# Fitting a Minibinder to a Helix and Strand of a Fusarium Protein

A surface built from a helix and a neighbouring strand poses a mixed chemical problem. A partner must cover its nonpolar side chains without burying unpaired charges or leaving backbone groups short of hydrogen bonds. Here that surface belonged to a Fusarium protein, or possibly one domain of it, catalogued as "Chromosome 2, complete genome", and the partner was a 68-residue minibinder.

Target sequence: MSRQLISSEKFPPKPHNCPATKVPGLVFCAGQTATGEIKQATRTVLQNLKEVLELAGSSLEQVVKYNVYLADMKDFAAMNEVYIEFLPKPMPSRSCLQALPPGDGTVIEIECIAQA

Starting binder: GRPPTPREKELIREIVENVLKVYPQYEEWEDFEEDFADELHEGFSTQHPVAYEDFVEALREAFEELKS

Here is the predicted structure of the unmutated complex.
């Protein structure tokens, strides 16, 4: 089995989860979450994904799929404004769902799959 | 799916209002619908099982009211 588990002191593994898993050609990043105001939370999550991707030898330019989970769809537009500003073009595939992210007060969670 | 409740219509209006605040260039319903309706329905329907056609109608009503 050739999968690699990617973690660091800033992004440590948990009993049930690893920040990213790398196989030949692909990296699967666990969801990153944030609390607080939606625009800053979106930026925090995307910055964290960027750093995890870089630990895995990948980059935001190599993402092929994002899954975005919002606590409230009323935040869609504000999230989307930051998402479009932050991420490199061209945009990969995305799904956005209203779901309850893990943890108290979480307003957003984003996970992704990238080339590596 | 089913028609939206009055509360769900209020939530849909707020969503449209927020989208138009960020993207005021959408002057025609057809352009707004093409870019947002499917993803907004997908996201909203996980908690509010409104039928697609009824959701789109509620979006349109809110869009037209907000642009009037």
């Amino acid at each position: 089995m050739s999968r690699q588990l990617i973690s660091s002191e800033k992004f440590p593994p948990k009993p049930h989860n690893c920040p990213a898993t790398k196989v030949p050609g692909l990296v699967f990043c666990a969801g990153q979450t944030a609390t607080g105001e939606i625009k800053q939370a979106t930026r925090t999550v995307l910055q964290n994904l960027k750093e995890v991707l870089e630990l895995a030898g990948s980059s935001l330019e190599q993402v092929v799929k994002y899954n975005v989970y919002l606590a409230d769809m009323k935040d869609f537009a504000a999230m989307n404004e930051v998402y479009i500003e932050f991420l490199p073009k061209p945009m990969p595939s995305r799904s956005c769902l209203q779901a309850l992210p893990p943890g108290d007060g979480t307003v957003i969670e984003i996970e992704c799959i990238a080339q590596a | 799916g089913r028609p939206p409740t009055p509360r769900e219509k209020e939530l849909i209006r707020e969503i449209v209002e927020n989208v138009l605040k960020v993207y005021p260039q959408y002057e025609e319903w057809e352009d707004f619908e093409e870019d947002f309706a499917d993803e907004l329905h997908e996201g909203f329907s996980t908690q509010h099982p409104v039928a697609y056609e009824d959701f789109v109608e509620a979006l349109r009503e809110a869009f037209e009211e907000l642009k009037s």

All structures and outcomes described here were computed from models of the interface, and none was measured.

The target's helix presented M73, K74, F76, A77, N80, E81 and I84, and its strand ran from R94 to Q98. The binder's first helix lay against the former, while its second reached from F76 onto the strand. Throughout, residues numbered 70 or higher are the target's, and lower numbers are the binder's. Each trial was made on the best design so far, called the parent, and compared with it.

## The strand and its surroundings

The first trial was L11Y/T46N. Binder L11 had rested on target K74, while T46 lay against L97 and hydrogen-bonded to the Q98 backbone. Predicted binding held about level, and the starting design remained the parent. N46 reproduced both of threonine's interactions, and Y11 kept K74 while adding hydrogen bonds to D72 and Q98. These brought no net benefit, perhaps because exposed polar groups bond about as well to water.

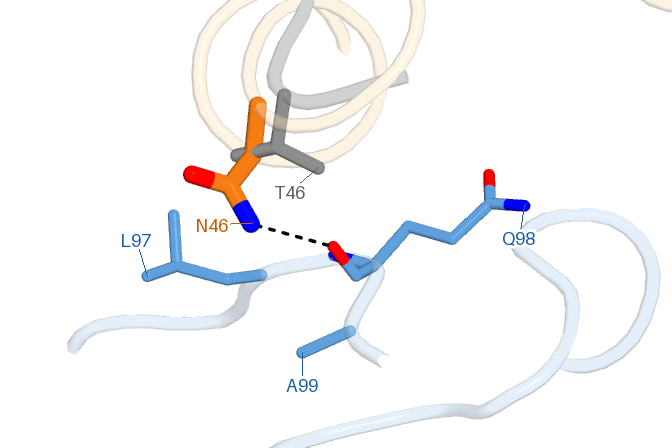
T46N beside target L97, Q98 and A99, with the old side chain gray, the new one orange and the target's residues blue. Only one of the repeated predictions is pictured each time, with dashes for its possible hydrogen bonds; the text counts only contacts that most of the models share.

E39Q/T46E changed T46 again, along with a glutamate that touched F76 and C96 and formed a salt bridge with R94. Modelled binding was severely impaired, and the binder could not be placed reliably. Glutamine lacks the charge to pair with R94, and glutamate's side chain cannot donate a hydrogen bond to a backbone carbonyl, so either substitution could have been responsible.

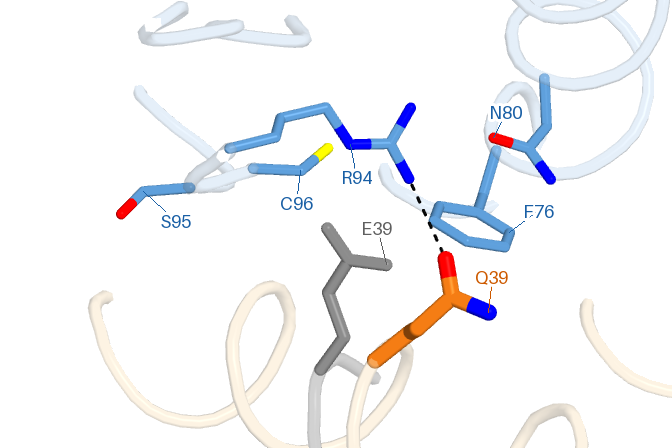
E39Q with target F76, N80, R94, S95 and C96.

In E42G/Q47E, the original residues had leaned on L97 and Q98 respectively. The pair amounted to a major downgrade in predicted binding, with no dependable pose. Glycine removed the side chain covering L97 and may have loosened the helix, while E47 added charge to an already acidic binder.

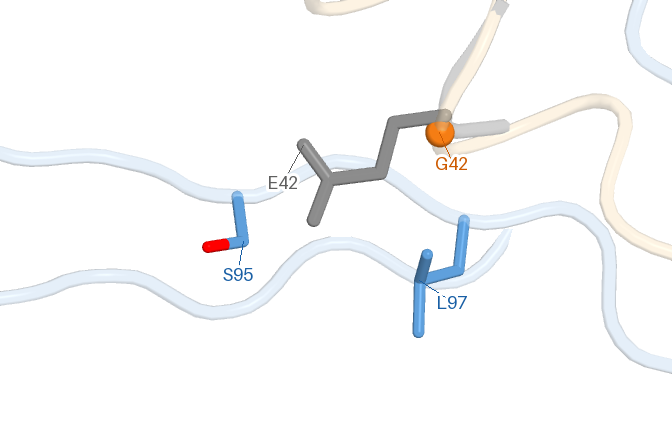
E42G near target S95 and L97.

L40V/E42W replaced a leucine that met F76 and the glutamate on L97. Introducing them sharply lowered the expected affinity and left the pose uncertain. Valine is shorter and less suited to helices than leucine, and tryptophan may have been too large to lie beside the strand.

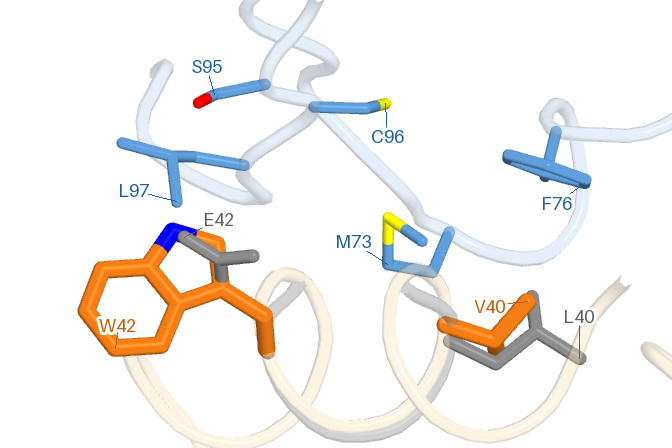
L40V and E42W among target M73, F76, S95, C96 and L97.

## Along the target's helix

Y23H/F36Y altered a loop tyrosine hydrogen-bonded to N80 and a phenylalanine set against F76. The predicted consequence was weaker binding. Y36 still met F76, but H23 only grazed N80 and I84. The smaller ring had apparently given up the hydrogen bond without gaining useful packing.

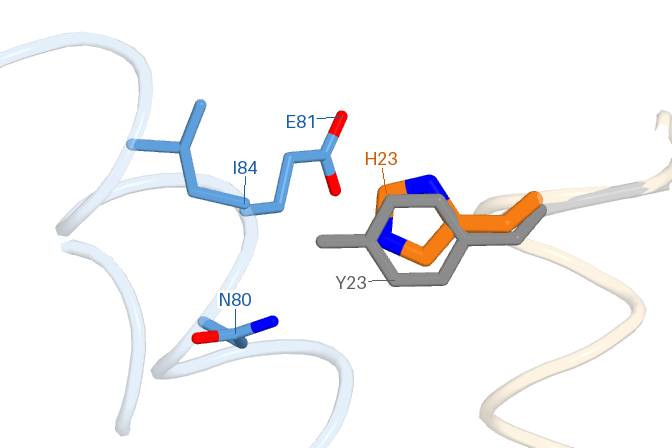
Y23H facing target N80, E81 and I84.

Y23L/E42D revisited the partners of N80 and L97. Computed binding was greatly impaired, and no trustworthy complex emerged. Leucine offered neither a ring nor a hydroxyl, while aspartate had less hydrocarbon than glutamate to lay on L97. The two effects could not be separated.

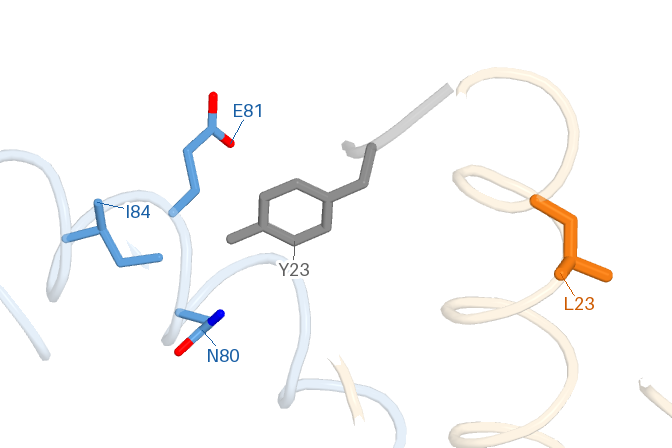
Y23L, laid onto the parent's pose, with target N80, E81 and I84.

Next came I15F/N18H, where isoleucine had contacted M73 and K74 and asparagine had hydrogen-bonded to the K74 backbone. This was a steep downgrade in the prediction, which gave no reliable placement. Two rigid rings, one helical turn apart, may have held the helices away from each other.

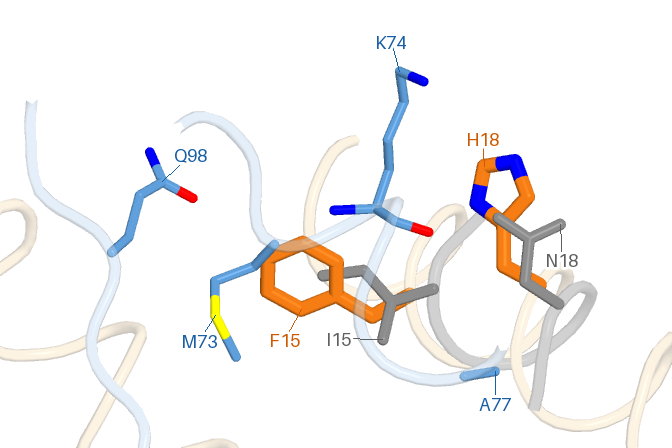
I15F and N18H near target M73, K74, A77 and Q98.

I15A/E39Y changed the same isoleucine and the glutamate paired with R94. Predicted affinity fell far below the parent's, and the binding position was unresolved. Alanine probably left M73 less well covered, and tyrosine replaced a salt bridge partner with neutral bulk.

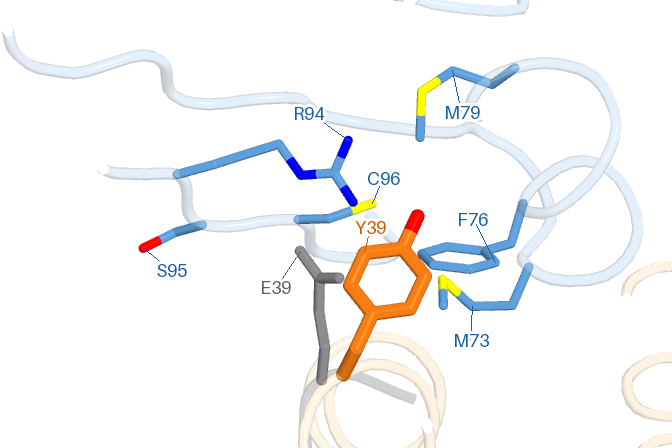
E39Y, laid onto the parent's pose, with target M73, F76, M79, R94, S95 and C96.

## Between helix and strand

E42Q/G43A involved the glutamate on L97 and a glycine whose backbone hydrogen-bonded to that of Q98. In the model, binding held roughly steady, so the parent stayed. Q42 kept L97, and A43 reached M73, C96 and L97, with backbone hydrogen bonds to C96 and Q98. Q47 gained L100, while I15 lost K74. There was evidently room for a methyl group at position 43, although the gains and losses seemed to cancel.

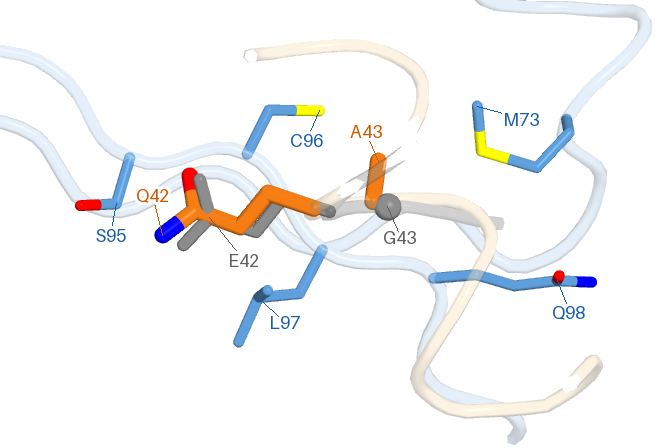
G43A and E42Q with target M73, S95, C96, L97 and Q98.

N18K/E42Q combined that glutamine with replacement of the asparagine bonded to the K74 backbone. Predicted binding was impaired. Q42 again lay on L97, and K18 touched K74 without the hydrogen bond. Since E42Q had been tolerated in the previous pairing, the likelier cause was K18, which set one positive charge beside another.

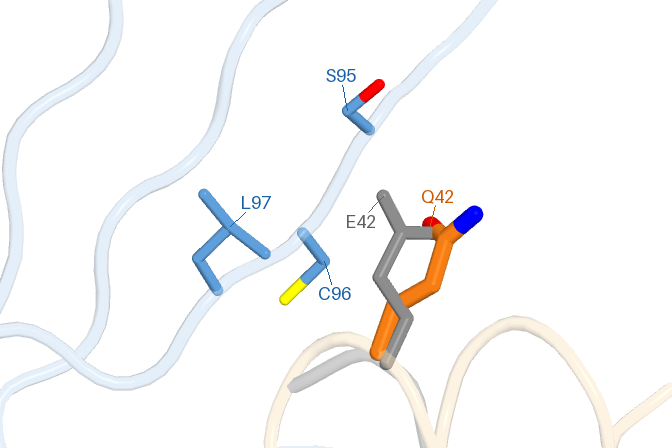
E42Q beside target S95, C96 and L97.

I15R/T46G replaced the isoleucine on M73 and K74 and the threonine on L97 and Q98. The computation made this a severe downgrade, with no credible pose. Arginine brought a positive charge to a nonpolar contact close to K74, and glycine removed the side chain that met the strand. Either could have disrupted the fit.

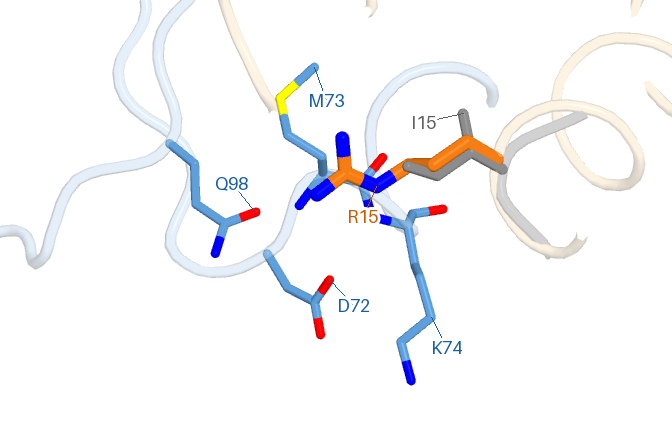
I15R, laid onto the parent's pose, near target D72, M73, K74 and Q98.

V19L/G43L changed a valine that touched A77 and the glycine bonded to Q98. Introducing both leucines raised the predicted affinity, and this design became the parent. L19 covered F76 as well as A77, and L43 nestled among M73, F76, C96, L97 and Q98. Binder L11, F44 and Q47 also gained contact with M73.

The G43 backbone hydrogen bond, the salt bridge from E14 to K74 and the contact of I15 with K74 all disappeared. Better burial of the nonpolar surface between helix and strand probably outweighed these losses, though neither leucine was tested alone.

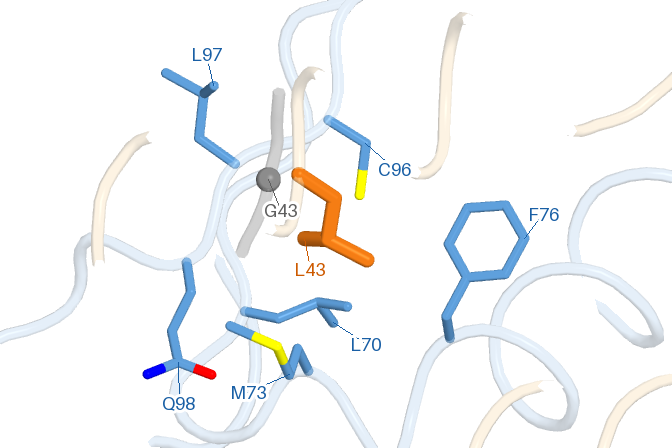
G43L among target L70, M73, F76, C96, L97 and Q98.

## Around F76 and L97

L19N/E42I exchanged the leucine on F76 and A77 and the glutamate on L97. Modelled binding worsened drastically, and no pose could be trusted. An amide is poorly suited to a nonpolar patch, and isoleucine branches close to the backbone, where it may have crowded the strand.

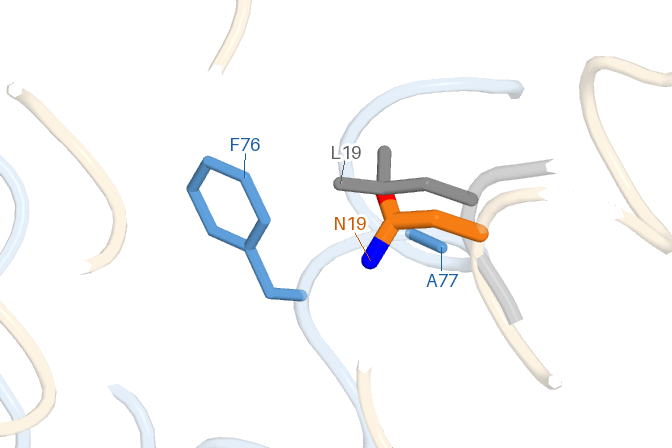
L19N opposite target F76 and A77.

K9R/E42R paired a lysine that had no consistent target contact with the same glutamate on L97. Predicted binding was heavily impaired. R9 likewise made no lasting contact and R42 still lay on L97, but Q47 lost a hydrogen bond that it made to the Q98 backbone in this parent. Repulsion between R42 and nearby R94 was plausible, although the contacts alone did not explain so large a decline.

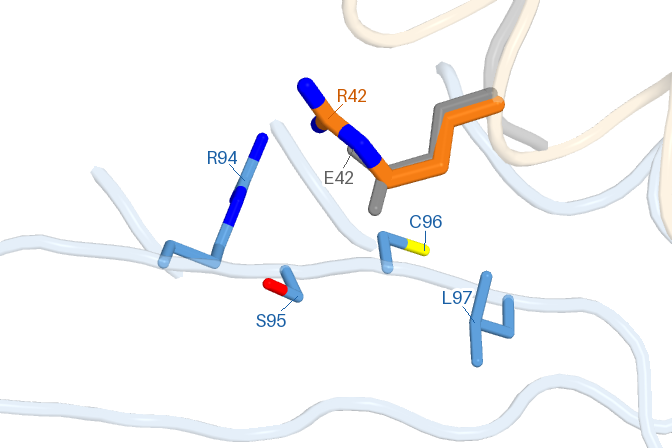
E42R with target R94, S95, C96 and L97.

L19V/E42Q restored valine opposite F76 and A77 and again neutralized the partner of L97. It counted as a downgrade in expected binding. V19 retained both contacts and E14 recovered its salt bridge with K74, but Q42 only brushed C96 and L97. Thinner packing at either position could have accounted for the result.

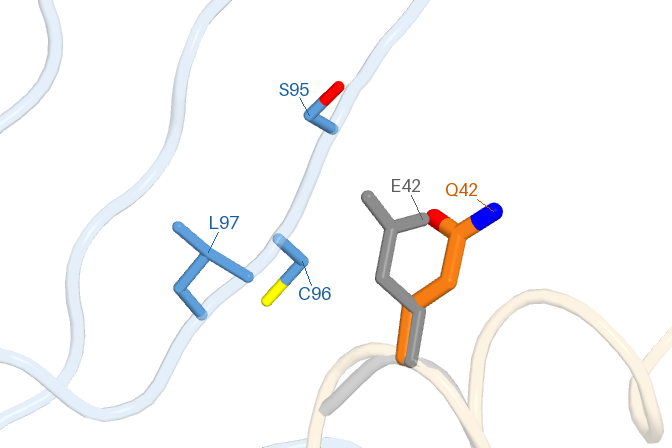
E42Q near target S95, C96 and L97.

E14D/E39L altered the glutamate resting on K74 and the one engaging F76, C96 and R94. Computed affinity dropped steeply, leaving the pose in doubt. Aspartate shortened the reach toward K74, and leucine could not pair with R94. Every replacement of E39 had now accompanied a large predicted loss, which suggested that its charge mattered, although each had come with a second substitution.

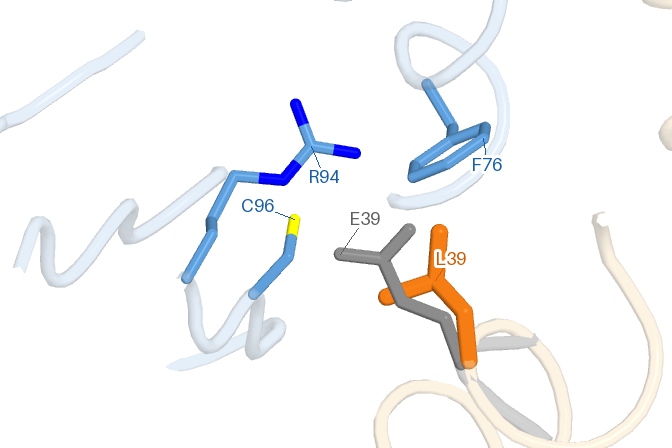
E39L, laid onto the parent's pose, with target F76, R94 and C96.

L19W/L43M replaced both the leucine over F76 and A77 and the one between helix and strand. Binding was predicted to be far worse, with no well-defined complex. Both new residues were hydrophobic, so shape was the likely problem: tryptophan may have overfilled its space, and flexible methionine may have fitted less snugly than branched leucine.

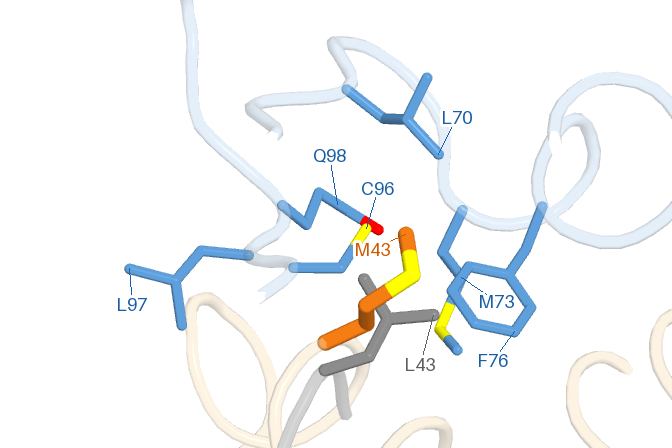
L43M among target L70, M73, F76, C96, L97 and Q98.

## The helix from K74 to I84

E14Y/N18S changed two partners of K74, one packed against it and the other hydrogen-bonded to its backbone. Predicted binding improved, and both substitutions passed into the parent. Y14 lay against K74, while S18 gave up the hydrogen bond and made only a glancing contact with A77. The aromatic ring may have covered the lysine's hydrocarbon chain better, and serine may have eased crowding, but the contacts did not settle the cause.

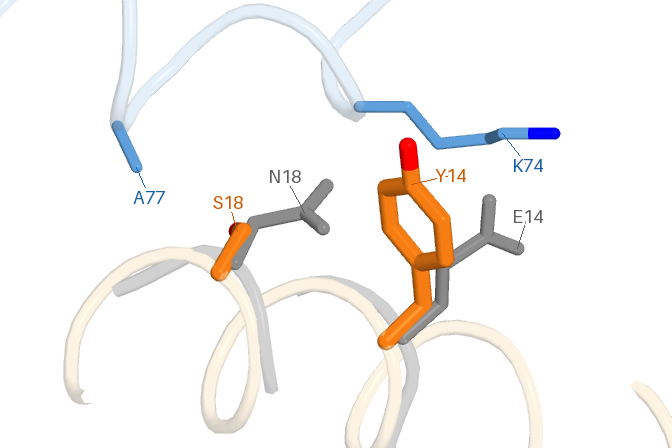
N18S and E14Y beside target K74 and A77.

Y23F/F36Y removed the hydroxyl from the ring bonded to N80 and added one to the ring on F76. The model rated this an upgrade to binding, and both substitutions were kept. F23 packed against I84, and Y36 retained F76 while taking over the hydrogen bond to N80; V22 lost contact with A77. Y36 had not formed that bond alongside H23 in the earlier parent, so its value probably depended on its neighbours.

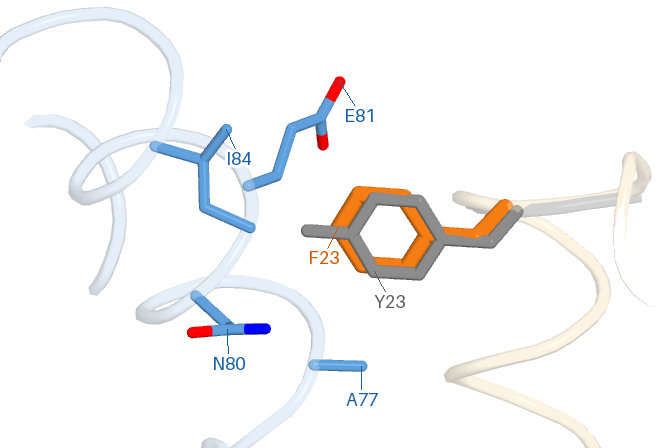
Y23F facing target A77, N80, E81 and I84.

## What the site asks of a binder

The best design carried E14Y/N18S/V19L/Y23F/F36Y/G43L. It was predicted to bind far better than the start, and its interface was modelled with confidence.

Final binder: GRPPTPREKELIRYIVESLLKVFPQYEEWEDFEEDYADELHELFSTQHPVAYEDFVEALREAFEELKS

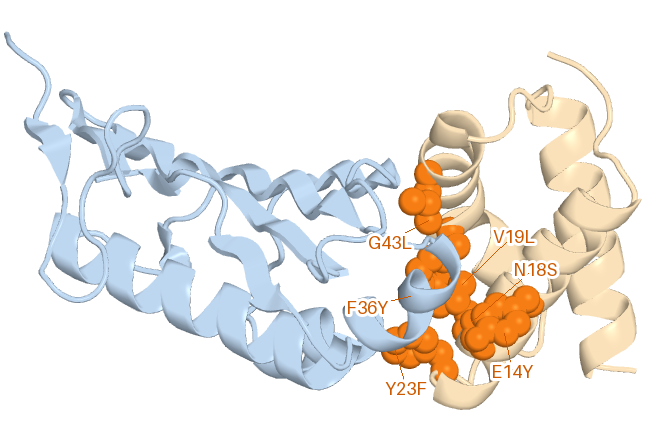
The whole final complex, with the target pale blue, the binder pale orange and the side chains that differ from the start as orange spheres.

The predictions favored a nonpolar centre of well-matched shapes. Leucine at binder position 43 bridged target M73 and F76 to the strand, leucine at 19 covered F76 and A77, and L11, I15, L40 and F44 completed the packing around M73 and F76. At the margins they favored aromatic rings: tyrosine at 14 on K74 with a small residue at 18, and phenylalanine at 23 on I84 with tyrosine at 36 bonding to N80.

Along the strand, the models favored keeping E39 paired with R94, E42 over L97, and neutral hydrogen-bonding side chains at 46 and 47 for the Q98 backbone. They disfavored designs that placed positive charges near K74 or R94, glycine at 42 or 46, polar or oversized residues at 15 or 19, or shorter or bulkier residues at 42. Because substitutions always came in pairs, these preferences were better established for the combinations than for any single residue.